Side-chain swaps in a minibinder against an AbiEi antitoxin

The site on this bacterial transcriptional regulator, the AbiEi antitoxin of a type IV toxin-antitoxin system, posed a problem of mixed chemistry. Aliphatic and aromatic side chains lay among charged groups and exposed backbone, so a binder had to cover nonpolar surface without stranding polar atoms. All structures and binding changes described here were predicted computationally, and none was confirmed by measurement.

Target sequence: MPRPAATIRKLIQQDVFDYQTLIATLHDYSSPRDKISRLVQCGDIIRIKKGLYIFGEELRKWPISKMYLANLLHGPSYVSLEYALYHYSLIPERVTQITSVTSGRSKIYQTPIGCFSYRHIPLQCFAPGMDIITDELGASSLIAAPEKALVDKIQTGPPLRTHKDLELYLLEDLRINPSDLAQMNIAMATKYCNEFGSRKSELFLQVMDRLRQKSNQR

Starting binder, 63 residues: MKISDQIFFHHILIKELKKIRKRNGGPSSSSFSSDKDRKIIQRFLEDLLNSKDPEKVFDKYLR

This is the structural model for those sequences.
């Protein structure tokens, strides 16, 4: 007889699925919840959180998009902050935590496939600068545009009092290449920054204008 | 929100963002838009925030 996991794989076409989809394939079992526990224990499926599952690596047809999982795990949300900056190659450090912003409560999930974090931002700041990325397999994920990922990181980061503090944060703490900053759309970044209504908006404009002027003179 | 709610949320936002991207001339310009281009997304998010029944909000925006 085929193993229960192989049967479930045939019935569920997607690699990411919810509890209701899973339990519907187990109507022939006398104790479906015990069966789910055994499938998780042996690694045939992976529980990301209560109610959200993926197939184990041996049963997956393709690698799972962690950004797509991040969009589903907690929301409303999209990928932003250091993971988005890393994705755009704007910071030199490798980022393994999938970082997102949310209009809901901040939260961190430790899962078998990695750490996912969510930082609250006000609703008025949430929609501007939201963008999409589609991978070669056709999966679409919500992600901040590069300028928005930077703004989200600045606004959720440490206190910054002067434009010099912000400049050092960008160049020395985040280690963003000055030429990459100079190539950003300053008008869009300023618009995103202004939605937060913080003093950092004025500092940001000053710093970005100075860095663009320096890049042009070089 | 439930996982099914997140799936509907994701679908609606992907659809609307693709429309904005198309109007603004391509993939790299989709994040900068007029207030009109973003009104439906903002209204959707406000409706979702204020609703005790996300499914009714999703039905309104999926029709």
């Amino acid at each position: 007889m085929p193993r229960p996991a192989a049967t479930i794989r045939k019935l569920i076409q997607q690699d990411v699925f919810d509890y209701q989809t899973l339990i519907a394939t187990l109507h022939d079992y006398s104790s479906p919840r015990d069966k789910i526990s055994r499938l998780v224990q042996c690694g045939d499926i992976i529980r990301i959180k209560k109610g959200l599952y993926i197939f184990g690596e041996e049963l997956r047809k393709w690698p799972i998009s962690k950004m797509y999982l991040a969009n589903l795990l907690h929301g409303p949300s999209y990928v932003s902050l250091e993971y988005a900056l890393y994705h755009y190659s704007l910071i030199p450090e490798r980022v393994t935590q999938i970082t997102s912003v949310t209009s809901g409560r901040s939260k961190i999930y430790q899962t078998p496939i990695g750490c996912f974090s969510y930082r609250h931002i006000p609703l008025q700041c949430f929609a501007p600068g939201m963008d999409i990325i589609t991978d070669e397999l056709g999966a679409s994920s919500l992600i901040a545009a590069p300028e928005k990922a930077l703004v989200d990181k600045i606004q959720t980061g440490p206190p910054l009092r002067t434009h010099k503090d912000l400049e050092l944060y960008l160049l020395e703490d985040l280690r963003i290449n000055p030429s990459d900053l100079a190539q950003m759309n300053i008008a869009m970044a300023t618009k995103y920054c202004n939605e937060f209504g913080s003093r950092k908006s004025e500092l940001f404009l000053q710093v970005m204008d100075r860095l663009r002027q320096k890049s042009n003179q070089r | 929100m439930k996982i099914s709610d997140q799936i509907f949320f994701h679908h609606i936002l992907i659809k609307e963002l693709k429309k904005i991207r198309k109007r603004n001339g391509g993939p790299s310009s989709s994040s900068f838009s007029s207030d009109k281009d973003r009104k439906i997304i903002q209204r959707f998010l406000e409706d979702l925030l204020n609703s005790k029944d996300p499914e009714k909000v999703f039905d309104k925006y999926l029709r």

The starting design, which served as the initial running best, met the target mainly through its first helix, with further contacts from a loop and the second helix.

The first mutant was I7P/I14F/S33L. Binder Ile7 had touched target Leu72, Ile14 had rested on Ile132, Ser140 and Leu142, and loop Ser33 had grazed Lys191. The variant showed far poorer predicted binding, and no reliable complex emerged. Proline may have disrupted the first helix, though crowding by Phe14 was also possible.

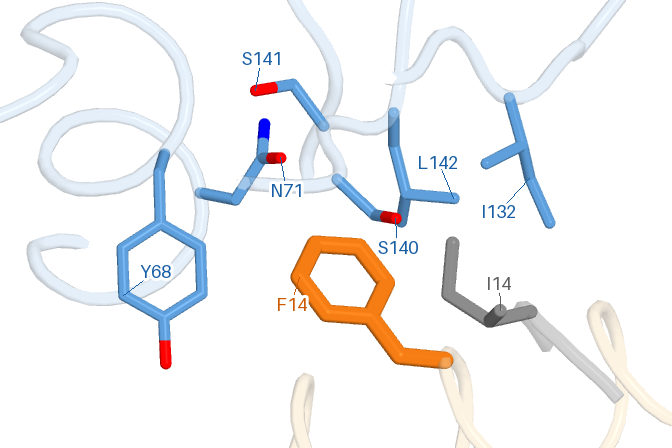
I14F near target Ile132, Ser140 and Leu142, with the old side chain gray, the new one orange and target residues blue. Only one of the repeated predictions is pictured each time, with dashes for its possible hydrogen bonds; a bond that most other predictions lack is treated as absent in the text.

In L17I/R38Q/L45M, binder Leu17 had contacted target Met130, Asp131 and Ile132, Arg38 had lacked a lasting partner, and second-helix Leu45 had met Leu123, Phe126 and Ala127. Calculations indicated that the mutant was roughly neutral toward complex formation. Ile17 kept the same partners, Gln38 reached Pro128, and Met45 traded Ala127 for Pro76. Similarly sized nonpolar replacements appeared tolerable.

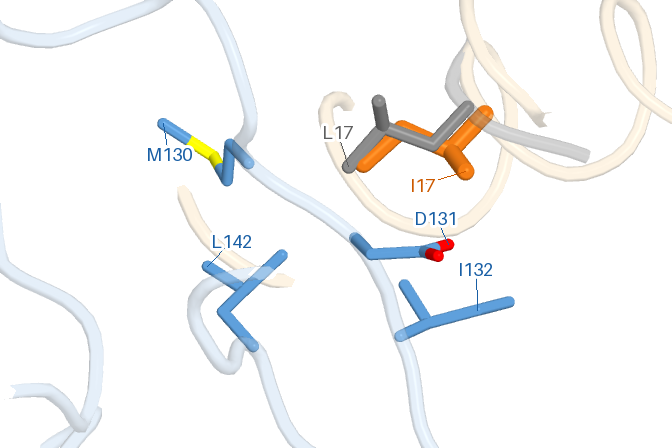
L17I beside target Met130, Asp131 and Ile132.

I7F altered the first-helix isoleucine that lay against target Leu72. The model suggested that this swap rendered the binder more potent. Phe7 retained Leu72 and added Phe17 and Leu52, while binder Leu49 gained contact with Leu123. The larger ring probably filled a hydrophobic patch that isoleucine had only partly covered. This mutant became the running best.

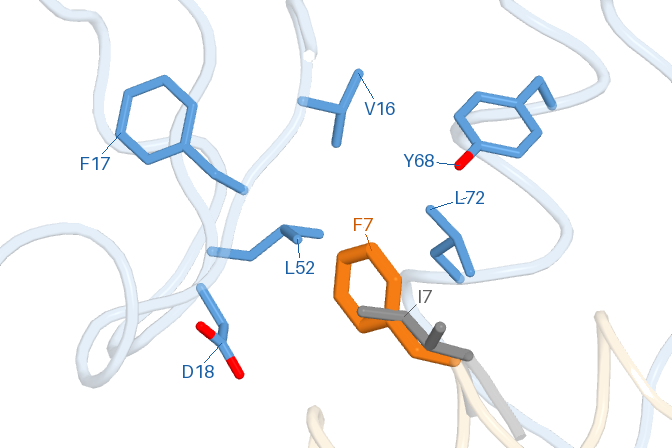
I7F among target Phe17, Leu52 and Leu72.

S29N replaced a loop serine that had brushed target Asp131. There was reason to expect binding neither stronger nor weaker. Asn29 found no persistent partner, suggesting that this side chain contributed little. Binder Ile41 gained Ala127 as Leu49 lost Leu123, and the swap was not kept.

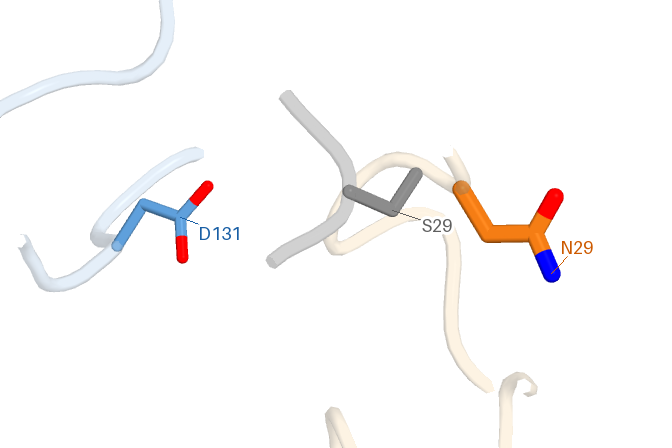
S29N near target Asp131.

In S30M/D35Y/I41V, binder Ser30 had touched target Pro146, Asp35 had formed a salt bridge with Lys191, and Ile41 had skimmed Ala127. Of the two designs, the better predicted binder was the running best. Val41 settled against Ala127, but neither Met30 nor Tyr35 engaged the target consistently. Losing the charge pair without compensation was one plausible cause.

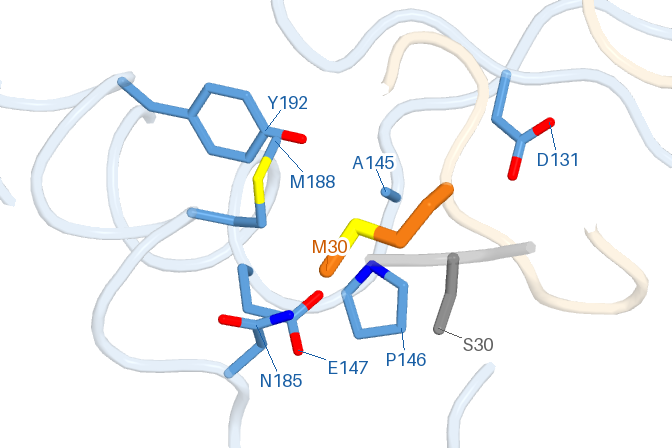
S30M with target Pro146, Asn185, Met188 and Tyr192.

S31V changed a loop serine lying against target Asn185. Introducing it left the computed affinity about the same. Val31 met Asp131 instead, and binder Phe32 gained Ala127 and Pro128, while Leu17 lost Asp131. The loop seemed to rearrange without net benefit, and the running best stood.

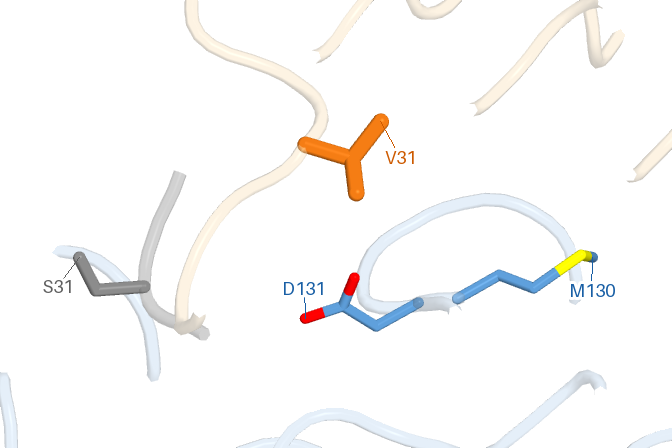
S31V near target Met130 and Asp131, with the old binder laid onto the new pose.

The next mutant, Q6F/L17V/K18M, altered the first helix. Binder Gln6 had contacted target Leu72 and Gly75 and hydrogen-bonded to the Gly75 backbone, Leu17 had spanned Met130 to Ile132, and Lys18 had touched Ile132. The variant showed poorer predicted binding. Phe6 spread from Leu72 to Gly75 but could not form the hydrogen bond, while Val17 and Met18 kept their predecessors' partners. Broader contact may have failed to repay the lost polar bond, although the swaps were not separated.

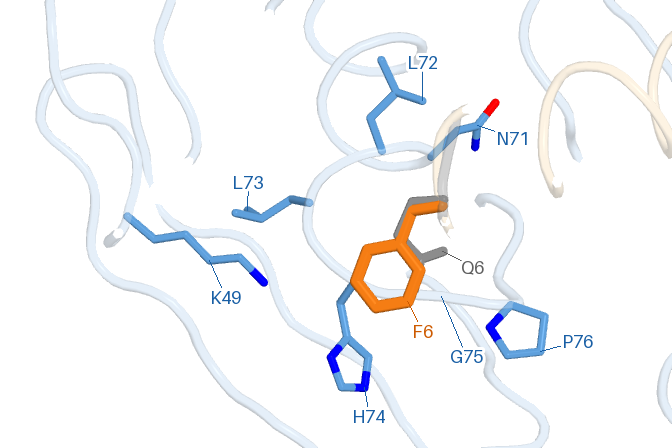
Q6F beside target Leu72, Leu73, His74 and Gly75.

In L13Y/S28L/S31G, binder Leu13 had rested on target Met130 and Leu142, Ser28 had hydrogen-bonded to Asp131, and Ser31 had touched Asn185. Calculations indicated that the mutant favored complex formation. Tyr13 added Phe126 to the existing partners, Leu28 moved against Ile132, and Gly31 held no regular contact. The binder's Ser29 backbone also gained a hydrogen bond to Tyr192, though Leu17 lost Met130 and Asp131. Wider nonpolar coverage and a more flexible loop may both have helped, but no swap could be credited alone. All three entered the running best.

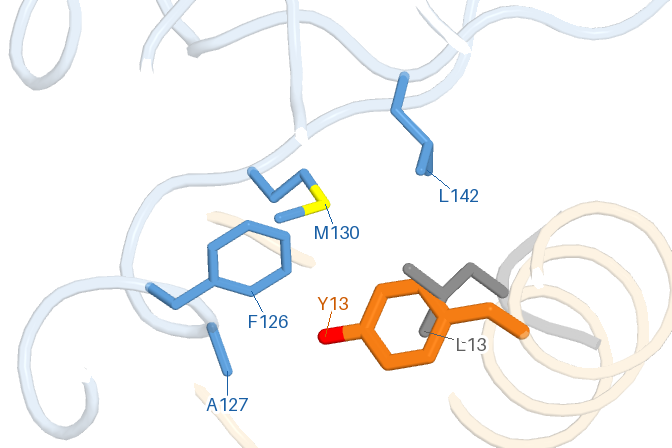
L13Y among target Phe126, Met130 and Leu142.

Q6L/S29P/R38Q followed. Binder Gln6 had met target Leu72, His74 and Gly75, with its hydrogen bond intact, the Ser29 backbone had bonded to Tyr192, and Arg38 had been unengaged. The model suggested a less potent binder. Leu6 lost Leu72 and the hydrogen bond, Pro29 disengaged, and Gln38 touched Pro128. Binder Ser30 took over the Tyr192 bond, so the losses at position 6, or Tyr13 leaving target Phe126, seemed likelier causes.

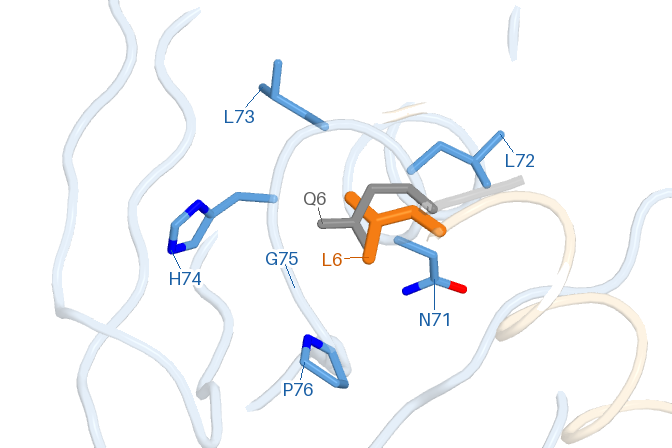
Q6L near target Leu72, His74 and Gly75.

In I3M/K18V/S30K, binder Ile3 had lain against target Lys49, Gly51 and Leu52, Lys18 had touched Ile132 and hydrogen-bonded to Ser140, and Ser30 had only brushed Met188. There was reason to expect much weaker binding. The mutant could not be placed with confidence, leaving the cause uncertain. Valine could not supply the Ser140 bond and generally suits helices less well than lysine.

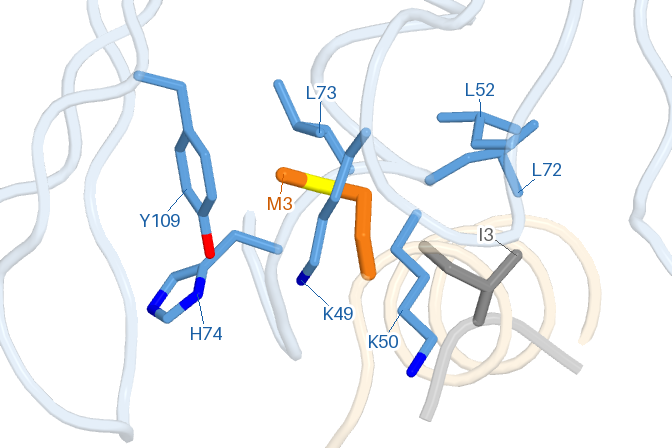
I3M near target Lys49 and Leu52, with the variant laid onto the earlier design's pose.

In F7A/F32Y/E46Q, binder Phe7 had contacted target Phe17, Asp18, Leu52 and Leu72, Phe32 had met Ala127, and Glu46 had touched Leu123. The running best was by far the better predicted binder of the two. No dependable binding geometry was found. Removing the Phe7 ring probably uncovered the hydrophobic patch, consistent with I7F, although the other swaps may have contributed.

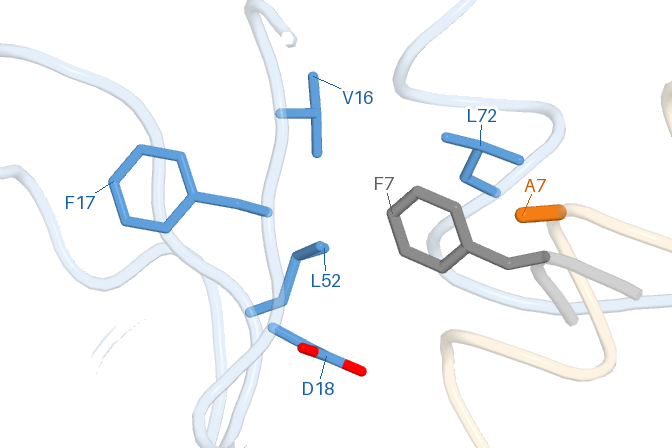
F7A among target Phe17, Asp18, Leu52 and Leu72.

In F9M/R21W/L28W, binder Phe9 had rested on target Pro76, Arg21 had grazed Asp131 and Ile132, and Leu28 had contacted Ile132. Introducing these swaps sharply lowered the predicted affinity and left the complex poorly defined. Two tryptophans might have crowded the area around Ile132, or methionine might have covered Pro76 less well than a flat ring.

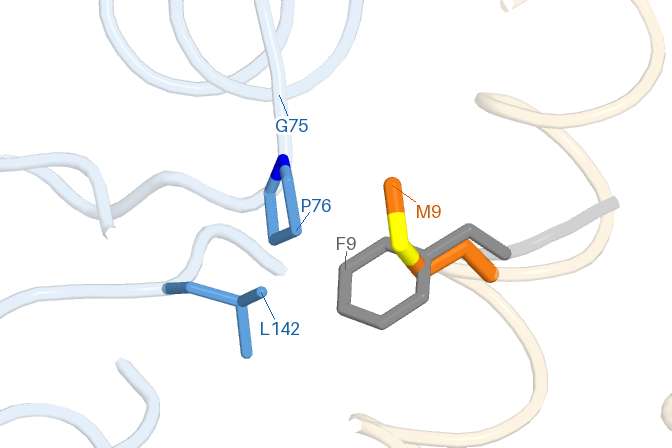
F9M beside target Gly75 and Pro76.

I3K/F9N/S29A replaced binder Ile3, which had touched target Lys49, Gly51 and Leu52, Phe9, which had covered Pro76, and Ser29, whose backbone had bonded to Tyr192. The variant showed far poorer predicted binding, with no trustworthy placement. Alanine retained the backbone groups, so suspicion fell on the polar replacements for nonpolar contacts, including a positive charge near target Lys49.

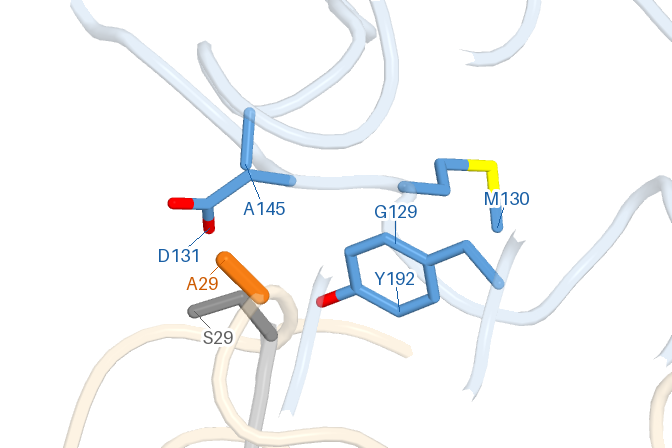
S29A near target Met130, Asp131 and Tyr192.

Q6L was then made alone, replacing the glutamine that touched target Leu72, His74 and Gly75 and bonded to the Gly75 backbone. Calculations indicated that it disfavored complex formation. Leu6 retained His74 and Gly75 but lost Leu72 and the hydrogen bond, and new contacts from binder Phe7 to Val16 and Leu49 to Leu123 did not compensate. Since Phe6 had kept Leu72 in a mutant that also fared worse, the missing hydrogen bond offered the simplest shared explanation.

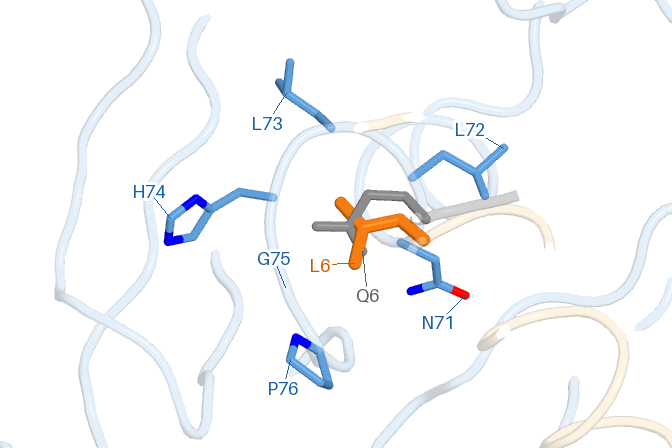
Q6L alone, beside target Leu72, His74 and Gly75.

S33T changed a loop serine with no enduring target contact. The model suggested about equal potency. Thr33 also stayed clear of the target, which probably explained the tolerance, although binder Tyr13 lost contact with Met130. The swap was not retained.

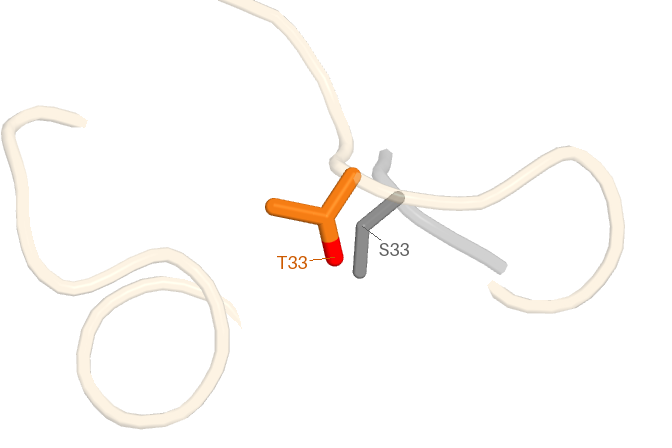
S33T, with no target residue close enough to be drawn.

The best design overall was I7F/L13Y/S28L/S31G, which had a confidently modelled interface and was predicted to bind better than the start.

Final sequence: MKISDQFFFHHIYIKELKKIRKRNGGPLSSGFSSDKDRKIIQRFLEDLLNSKDPEKVFDKYLR

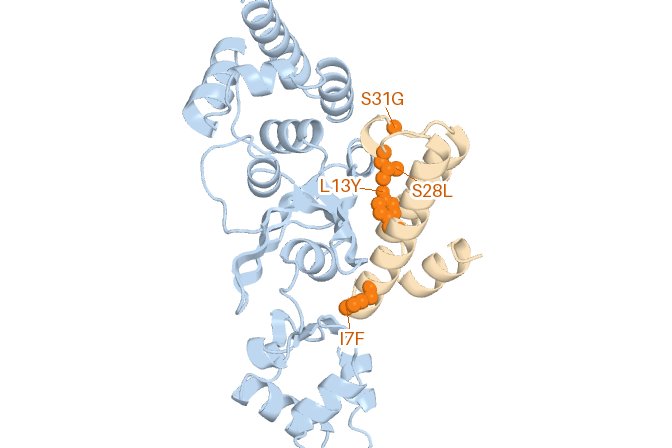
The final complex, with the target pale blue, the binder pale orange and side chains differing from the start as orange spheres.

The predictions favored a first helix combining nonpolar bulk with well-placed hydrogen bonds. Single swaps supported an aromatic ring at binder position 7, against target Phe17, Leu52 and Leu72, and glutamine at position 6, bonded to the Gly75 backbone. Tyr13 against target Phe126, Met130 and Leu142, Leu28 against Ile132, and Gly31 were supported only as a group.

The modelled interface also relied on nonpolar binder residues, with Ile3 at target Leu52, Phe9 at Pro76, Ile14 and Leu17 at Ile132, and Leu45 at Leu123 and Phe126. Binder His10 hydrogen-bonded to Asn71 and the Ser140 backbone, and Lys18 to Ser140. Modest swaps at loop positions 29, 31 and 33 made little difference. The predictions argued against a nonpolar residue at position 6 and, less certainly because the swaps were combined, against proline or alanine at 7, polar residues at 3 and 9, and paired tryptophans near target Ile132.